Mutations in a minibinder against a Botrimarina protein

The starting design is a 67-residue minibinder that lays its strands across a carboxypeptidase regulatory-like domain-containing protein from Botrimarina. All structures and binding effects described here are computed, and none is measured.

Target sequence, possibly one domain of the protein: MAVGCGGPTAQVSGHARFDDGSPIKGAVRSIIFVPTDDTTAEVRQSASGSIADDGSFTLVRRKAGDGVYKGKYAVTFMILKDPKAGGLLVPEKYTFRDDTPFTVEVTGDRDDLLFELEKP

Starting binder: MKRKYVYLAADVDTGVVDFVVDGKDITIEFDPDDPDALSDAALEKGFKLLDQYYDPEGNSLLPFEVL

A model of the two together, with the target as the first chain:
């Protein structure tokens, strides 16, 4: 089903960059939508995407094309210098759902999200 | 009081998480089929798992508090 598929879900994409316009870099560059405690979604499942060199991301739950359940999400970022040694490359507040300044309500398909992060 | 966190990405399906804290290698072994096993094993080594997310590359994203 190409058209109309994903009735309770939506295709969500966008861009992330630093607030000076520079690209986010790192060995790990993940954006994660974490359902909020007050979400109205029937299914509470996080979704994530890898941030490409041009800043673009597309959210998946487990595999390409499965989208994001409609609902309210805190938007967090895991940007690491190294997957084993860590090393956050963004302010720590963006990494925790209770501290992030970003919240998104997913109500349908969208490709226009933009997140601009402060540099550390 | 100063809190310390470590952040890593690891393939938890192997039943082994390796990472580095302050230049020291840490290895956590656990039953990958038990949903609580990683958290319990990490806690025994002094690391409190705060949450677990998946990335599209198939790794888990693991923020730990250092106890």
């Amino acid at each position: 089903m190409a058209v109309g598929c994903g009735g309770p879900t939506a295709q969500v994409s966008g861009h992330a960059r630093f607030d000076d316009g520079s690209p986010i870099k790192g060995a790990v560059r993940s954006i994660i939508f974490v359902p909020t405690d007050d979400t109205t979604a029937e299914v509470r499942q996080s979704a994530s995407g890898s941030i490409a060199d041009d800043g673009s991301f597309t959210l998946v739950r487990r595999k390409a094309g499965d989208g994001v359940y409609k609902g309210k999400y805190a938007v967090t970022f895991m940007i690491l210098k190294d997957p084993k040694a860590g090393g956050l490359l963004v302010p720590e507040k963006y990494t925790f759902r209770d501290d992030t300044p970003f919240t998104v309500e997913v109500t349908g398909d969208r490709d226009d999200l933009l997140f601009e992060l402060e540099k550390p | 009081m100063k809190r310390k966190y470590v952040y890593l990405a690891a393939d938890v399906d192997t039943g082994v998480v390796d990472f580095v804290v302050d230049g020291k290698d840490i290895t956590i072994e656990f039953d990958p089929d038990d949903p609580d096993a990683l958290s319990d094993a990490a806690l025994e080594k002094g690391f409190k798992l705060l949450d677990q997310y998946y990335d599209p590359e198939g790794n888990s994203l693991l923020p730990f508090e250092v106890l």

Binder Y5, Y7, L50, Y53 and L61 cover a largely hydrophobic surface that includes target I32, V34, M78, L80, L88 and F96. Binder A9 and V20 form backbone hydrogen bonds with target P83 and K84, while binder Y54 and P56 sit by target S48.

Round 1 pairs F19->Y with P56->K and is predicted to be damaging. Originally, binder F19 rests on target K84, and the loop proline on target S48, G49 and V60. The variant cannot be placed reliably, so its contacts are unknown.

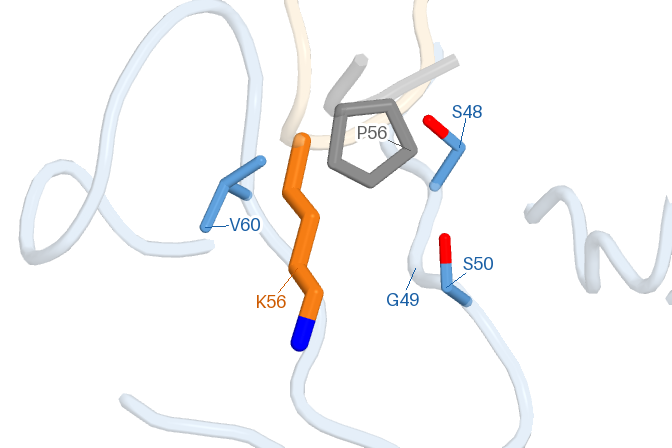
P56->K near target S48, G49, S50 and V60, with the old side chain gray, the new one orange and target residues blue. Only one of the repeated predictions is pictured each time, with dashes for its possible hydrogen bonds; the text goes by what most predictions agree on, which may be fewer bonds.

In round 2, Y53->F, E57->Q and L62->Y are predicted to be damaging. Beforehand, binder Y53 lies against target I32 and V34, and the other two make only glancing contact. No dependable binding mode emerges to explain the result.

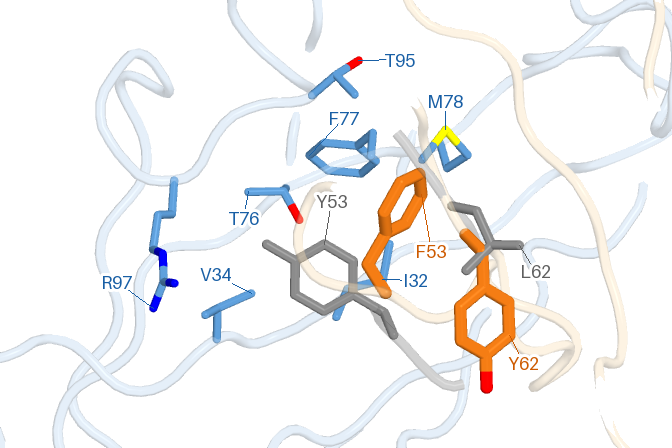
Y53->F and L62->Y, overlaid on the earlier pose, near target I32, V34, M78 and T95.

Round 3 combines F47->L and D55->N, also predicted to be damaging, so the starting design remains the current lead. There, binder F47 has no lasting contact and D55 only grazes target S30 and S48. The variant's placement is uncertain, leaving the cause open.

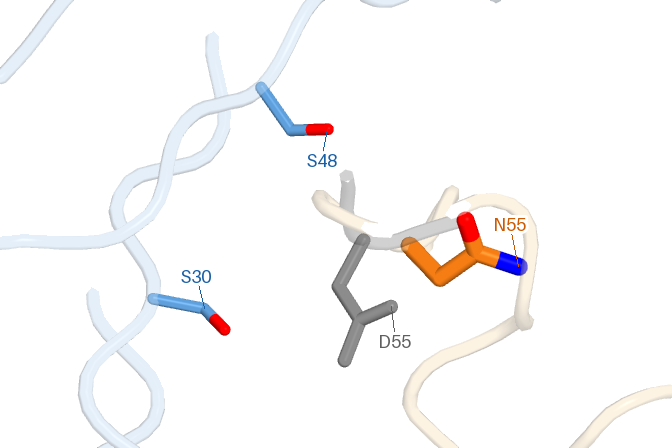
D55->N beside target S30 and S48.

Round 4 introduces Y5->R, E57->D and P63->I, which are predicted to be advantageous and enter the current lead. Binder position 5 still meets target F96, and position 57 still brushes target S50. In strand 5, isoleucine packs against target M78 and F96, where proline hardly reached M78. Added hydrophobic contact from a residue better suited to a strand is a plausible cause, though it is not isolated.

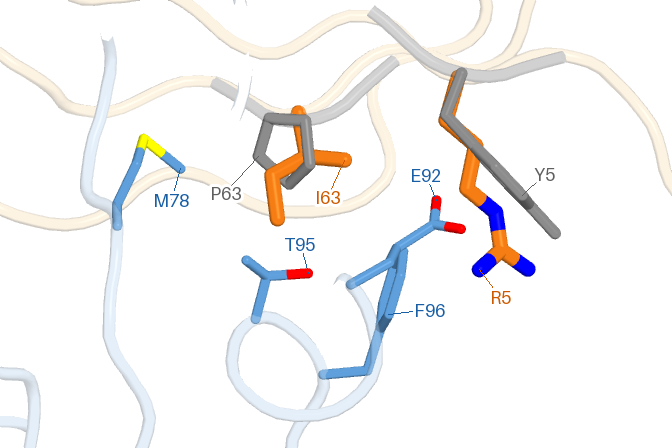
Y5->R and P63->I with target M78, E92, T95 and F96.

F19->Y and Y54->N, in round 5, are predicted to be tolerated, with no clear change, and are not kept. Either ring at binder position 19 rests on target K84, which hints that P56->K was the liability in round 1. Binder N54 gives up the tyrosine's contacts with target R61 and R62 but retains the backbone hydrogen bond to target S48.

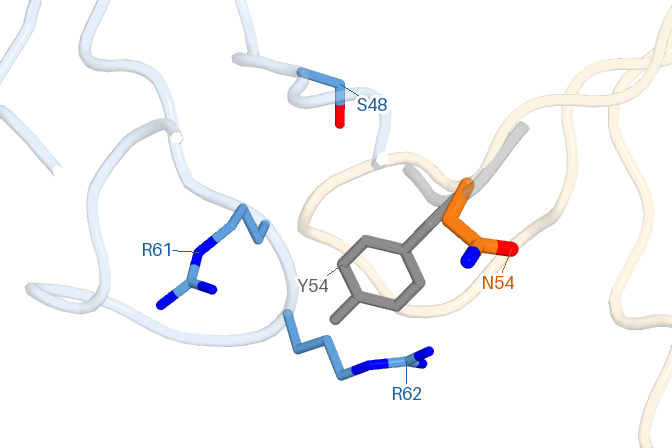
Y54->N with target S48, R61 and R62.

For round 6, R5->V, V20->M and L61->V are predicted to be damaging and are dropped. Binder V5 reaches target M78 as well as F96, but position 20 loses its backbone bond to target K84 and its packing against A85. Position 61 leaves target I32 and M78. These losses probably outweigh the added contact.

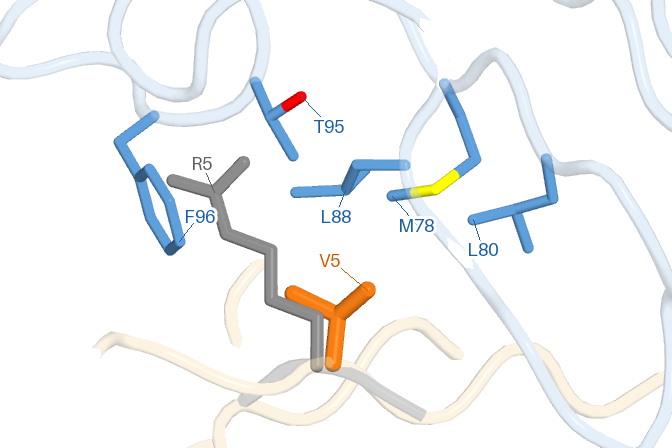
R5->V near target M78, L80, L88, T95 and F96, with the old binder overlaid on the new pose.

Round 7 brings R5->Y and D55->N, a pair predicted to be advantageous and carried forward. The restored tyrosine covers target F96, as arginine did, and binder N55 hydrogen-bonds to target S30, which aspartate only skimmed. Either could help, although D55->N was also part of the unsuccessful pair in round 3.

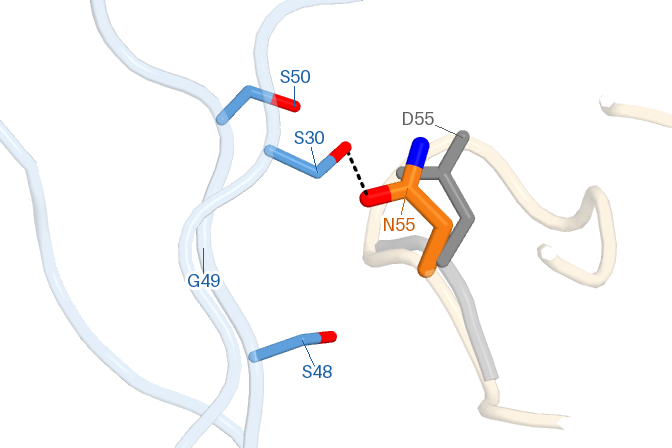
D55->N among target S30, S48, G49 and S50.

In round 8, F19->E, L61->D and I63->V are predicted to be severely damaging. In the current lead, which stands, binder F19 meets target K84, binder L61 covers target S30, I32 and M78, and binder I63 covers target M78 and F96. The variant has no reliable pose, but burying aspartate against that mostly nonpolar patch would likely be costly.

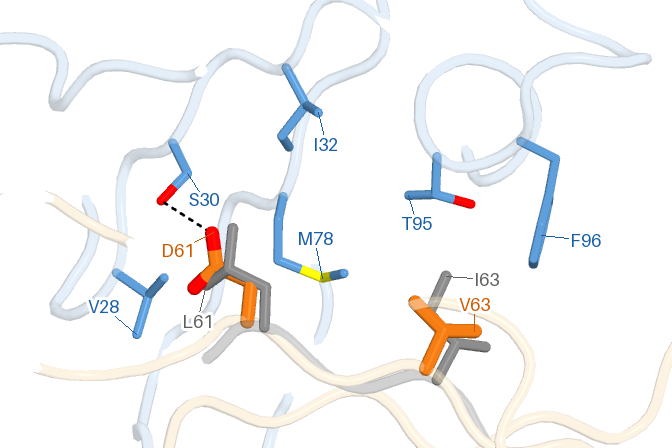
L61->D and I63->V with target S30, I32, M78 and F96.

Round 9 makes K2->P, Y7->K, S39->A and D40->R; the set is predicted to be advantageous and becomes the current lead. In strand 1, binder K7 replaces a hydrogen bond to target E92 with a salt bridge. It retains target L80, L88 and T95 and exchanges F96 for M78, while binder D51 loses its salt bridge to target R97. Lysine seems suited to a hydrophobic surface bordered by an acid. The other mutations, in a loop and the helix, make no steady target contact but could affect the fold.

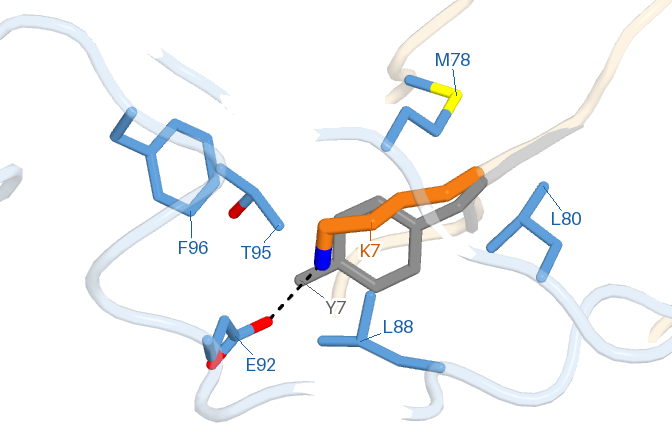
Y7->K with target M78, L80, L88, E92, T95 and F96.

L8->D, F19->K and N55->D, in round 10, are predicted to be strongly damaging and are discarded. Binder K19 barely reaches target K84, perhaps through charge repulsion, and binder D8 puts a charge near target M78, L80 and P83. Binder D55 keeps the hydrogen bond to target S30, so losing that bond is not the explanation.

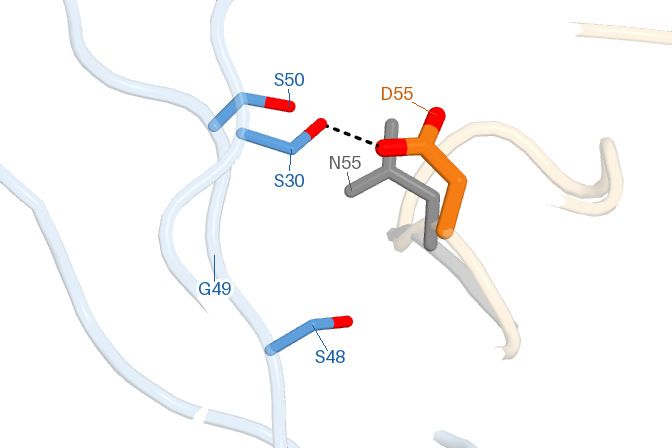
N55->D with target S30, S48, G49 and S50.

Round 11 tries A9->Q and D18->T, predicted to be tolerated without gain, leaving the current lead unchanged. Binder Q9 keeps the backbone bond to target P83 and adds contact with target V28. Binder T18 replaces packing and a salt bridge at target K84 with a hydrogen bond. The effects may offset each other.

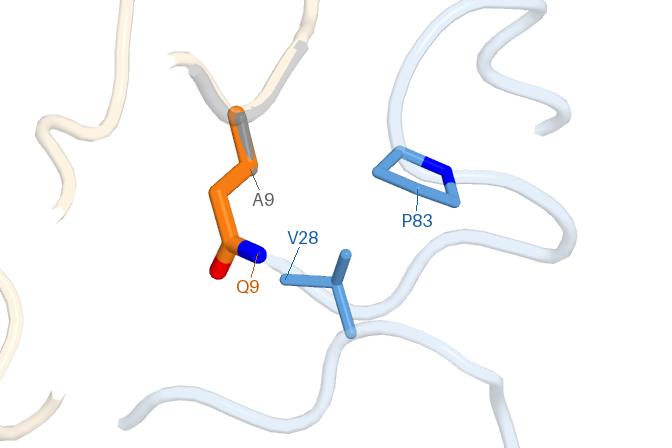
A9->Q beside target V28 and P83.

In round 12, K7->G, A9->N, F19->W and I63->M are predicted to be highly damaging, and none is kept. Glycine removes the lysine's packing and its salt bridge to target E92, and binder W19 scarcely meets target K84. New contacts from binder N9 to target V28 and binder M63 to target T95 apparently cannot compensate.

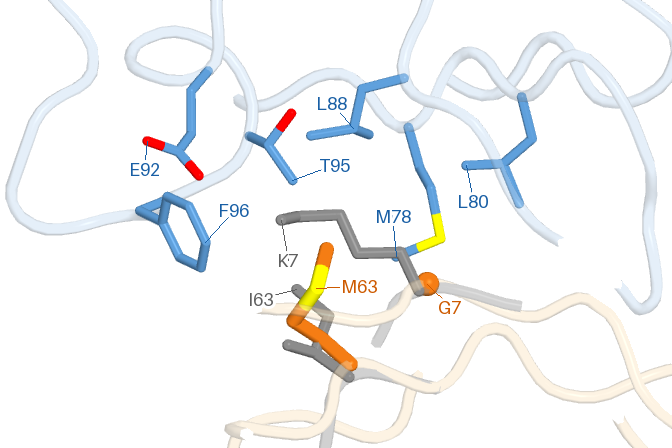
K7->G and I63->M with target M78, L80, L88, E92, T95 and F96.

Round 13 combines L8->F, V20->F and P56->H, which are predicted to be damaging and set aside. Binder F8 remains marginal and F20 preserves the valine's contacts. Histidine gains target S50 and a backbone hydrogen bond to S48 but leaves V60. Binder D18 and F19 also stop packing against target K84, suggesting a poorer fit despite new salt bridges elsewhere.

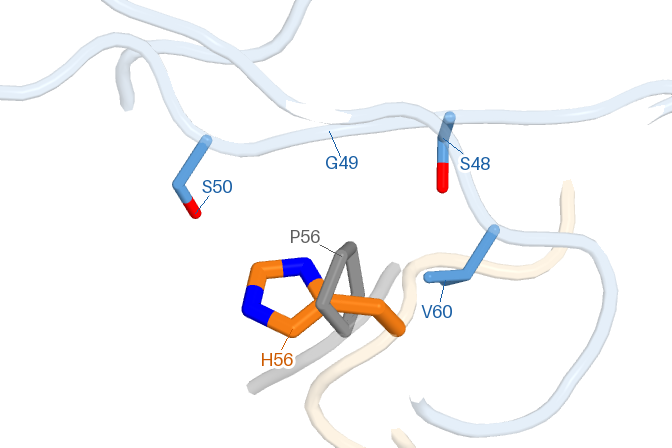
P56->H with target S48, G49, S50 and V60.

L8->M, F19->L and L61->A are predicted to be damaging in round 14, and the current lead holds. Binder M8 stays peripheral, L19 loses target K84, and A61 retains target M78 but not S30 or I32. The backbone bond from binder V20 to target K84 also disappears. The smaller side chains at 19 and 61 probably leave the interface underfilled.

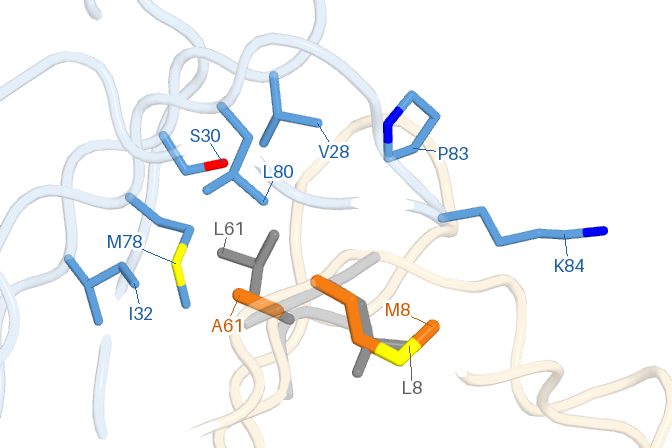
L61->A and L8->M near target S30, I32, M78, L80 and P83.

Round 15 introduces V17->I and N59->G, predicted to be advantageous and adopted into the current lead. Neither position, in strands 2 and 5, contacts the target steadily before or after. Elsewhere, binder Y54 gains packing against target R61, while binder D18 loses packing against target K84 and binder N55 its bond to target S30. These contacts do not explain the improvement.

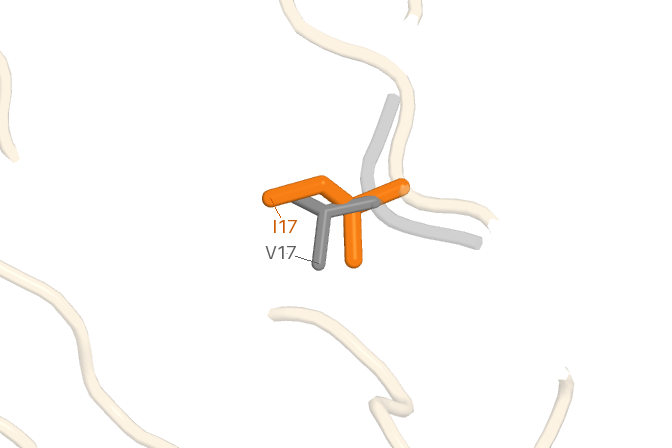
V17->I, with no target residue close enough to draw.

In round 16, V20->W and Y54->D are predicted to be damaging and are not retained. Binder W20 keeps the valine's contacts and adds packing against target K84. Binder D54 keeps the backbone bond to target S48 but loses target V60, R61 and R62. Since losing this ring was tolerated in round 5, the aspartate's charge or the tryptophan's bulk may matter more.

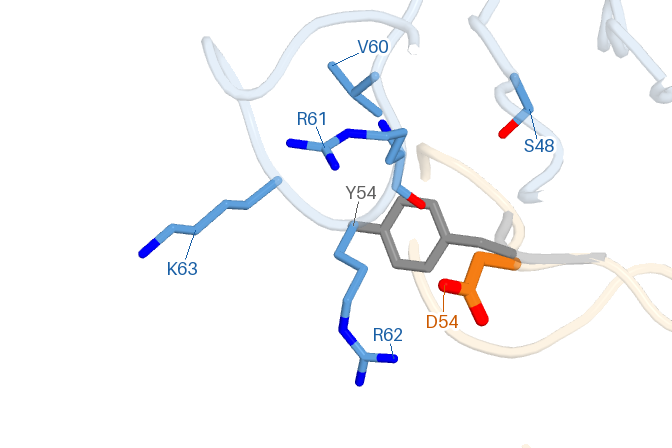
Y54->D with target S48, V60, R61, R62 and K63.

The best design comes from round 15 and is predicted to be far better than the start, with a confidently modelled interface. It carries K2->P, Y7->K, V17->I, S39->A, D40->R, D55->N, E57->D, N59->G and P63->I.

Final binder: MPRKYVKLAADVDTGVIDFVVDGKDITIEFDPDDPDALARAALEKGFKLLDQYYNPDGGSLLIFEVL

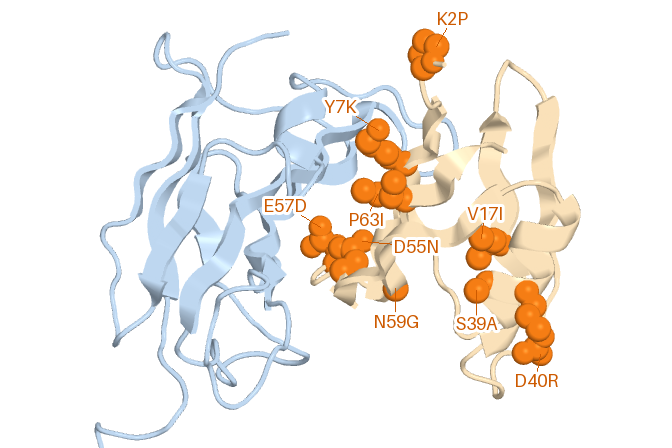
The final complex, with the target pale blue, the binder pale orange and side chains that differ from the start as orange spheres.

The predictions favor a binder that covers the target's hydrophobic surface, with leucine at 61 against target I32 and M78, isoleucine at 63 against target M78 and F96, and tyrosine at 5 on F96. At binder position 7 they favor lysine, which crosses target L80 and L88 and pairs with E92. They also favor backbone bonds from binder 9 and 20 to target P83 and K84, a phenylalanine-sized ring at 19, and proline at 56 by target S48 and G49. Binder Y53 covers target I32 and V34, while the ring at 54 appears less essential.

Because every round changes several residues, these preferences are inferences. The predictions disfavor combinations that shrink or charge binder position 61, remove the side chain at 7, put a charge at 8 or 19, enlarge 20, or replace the proline at 56.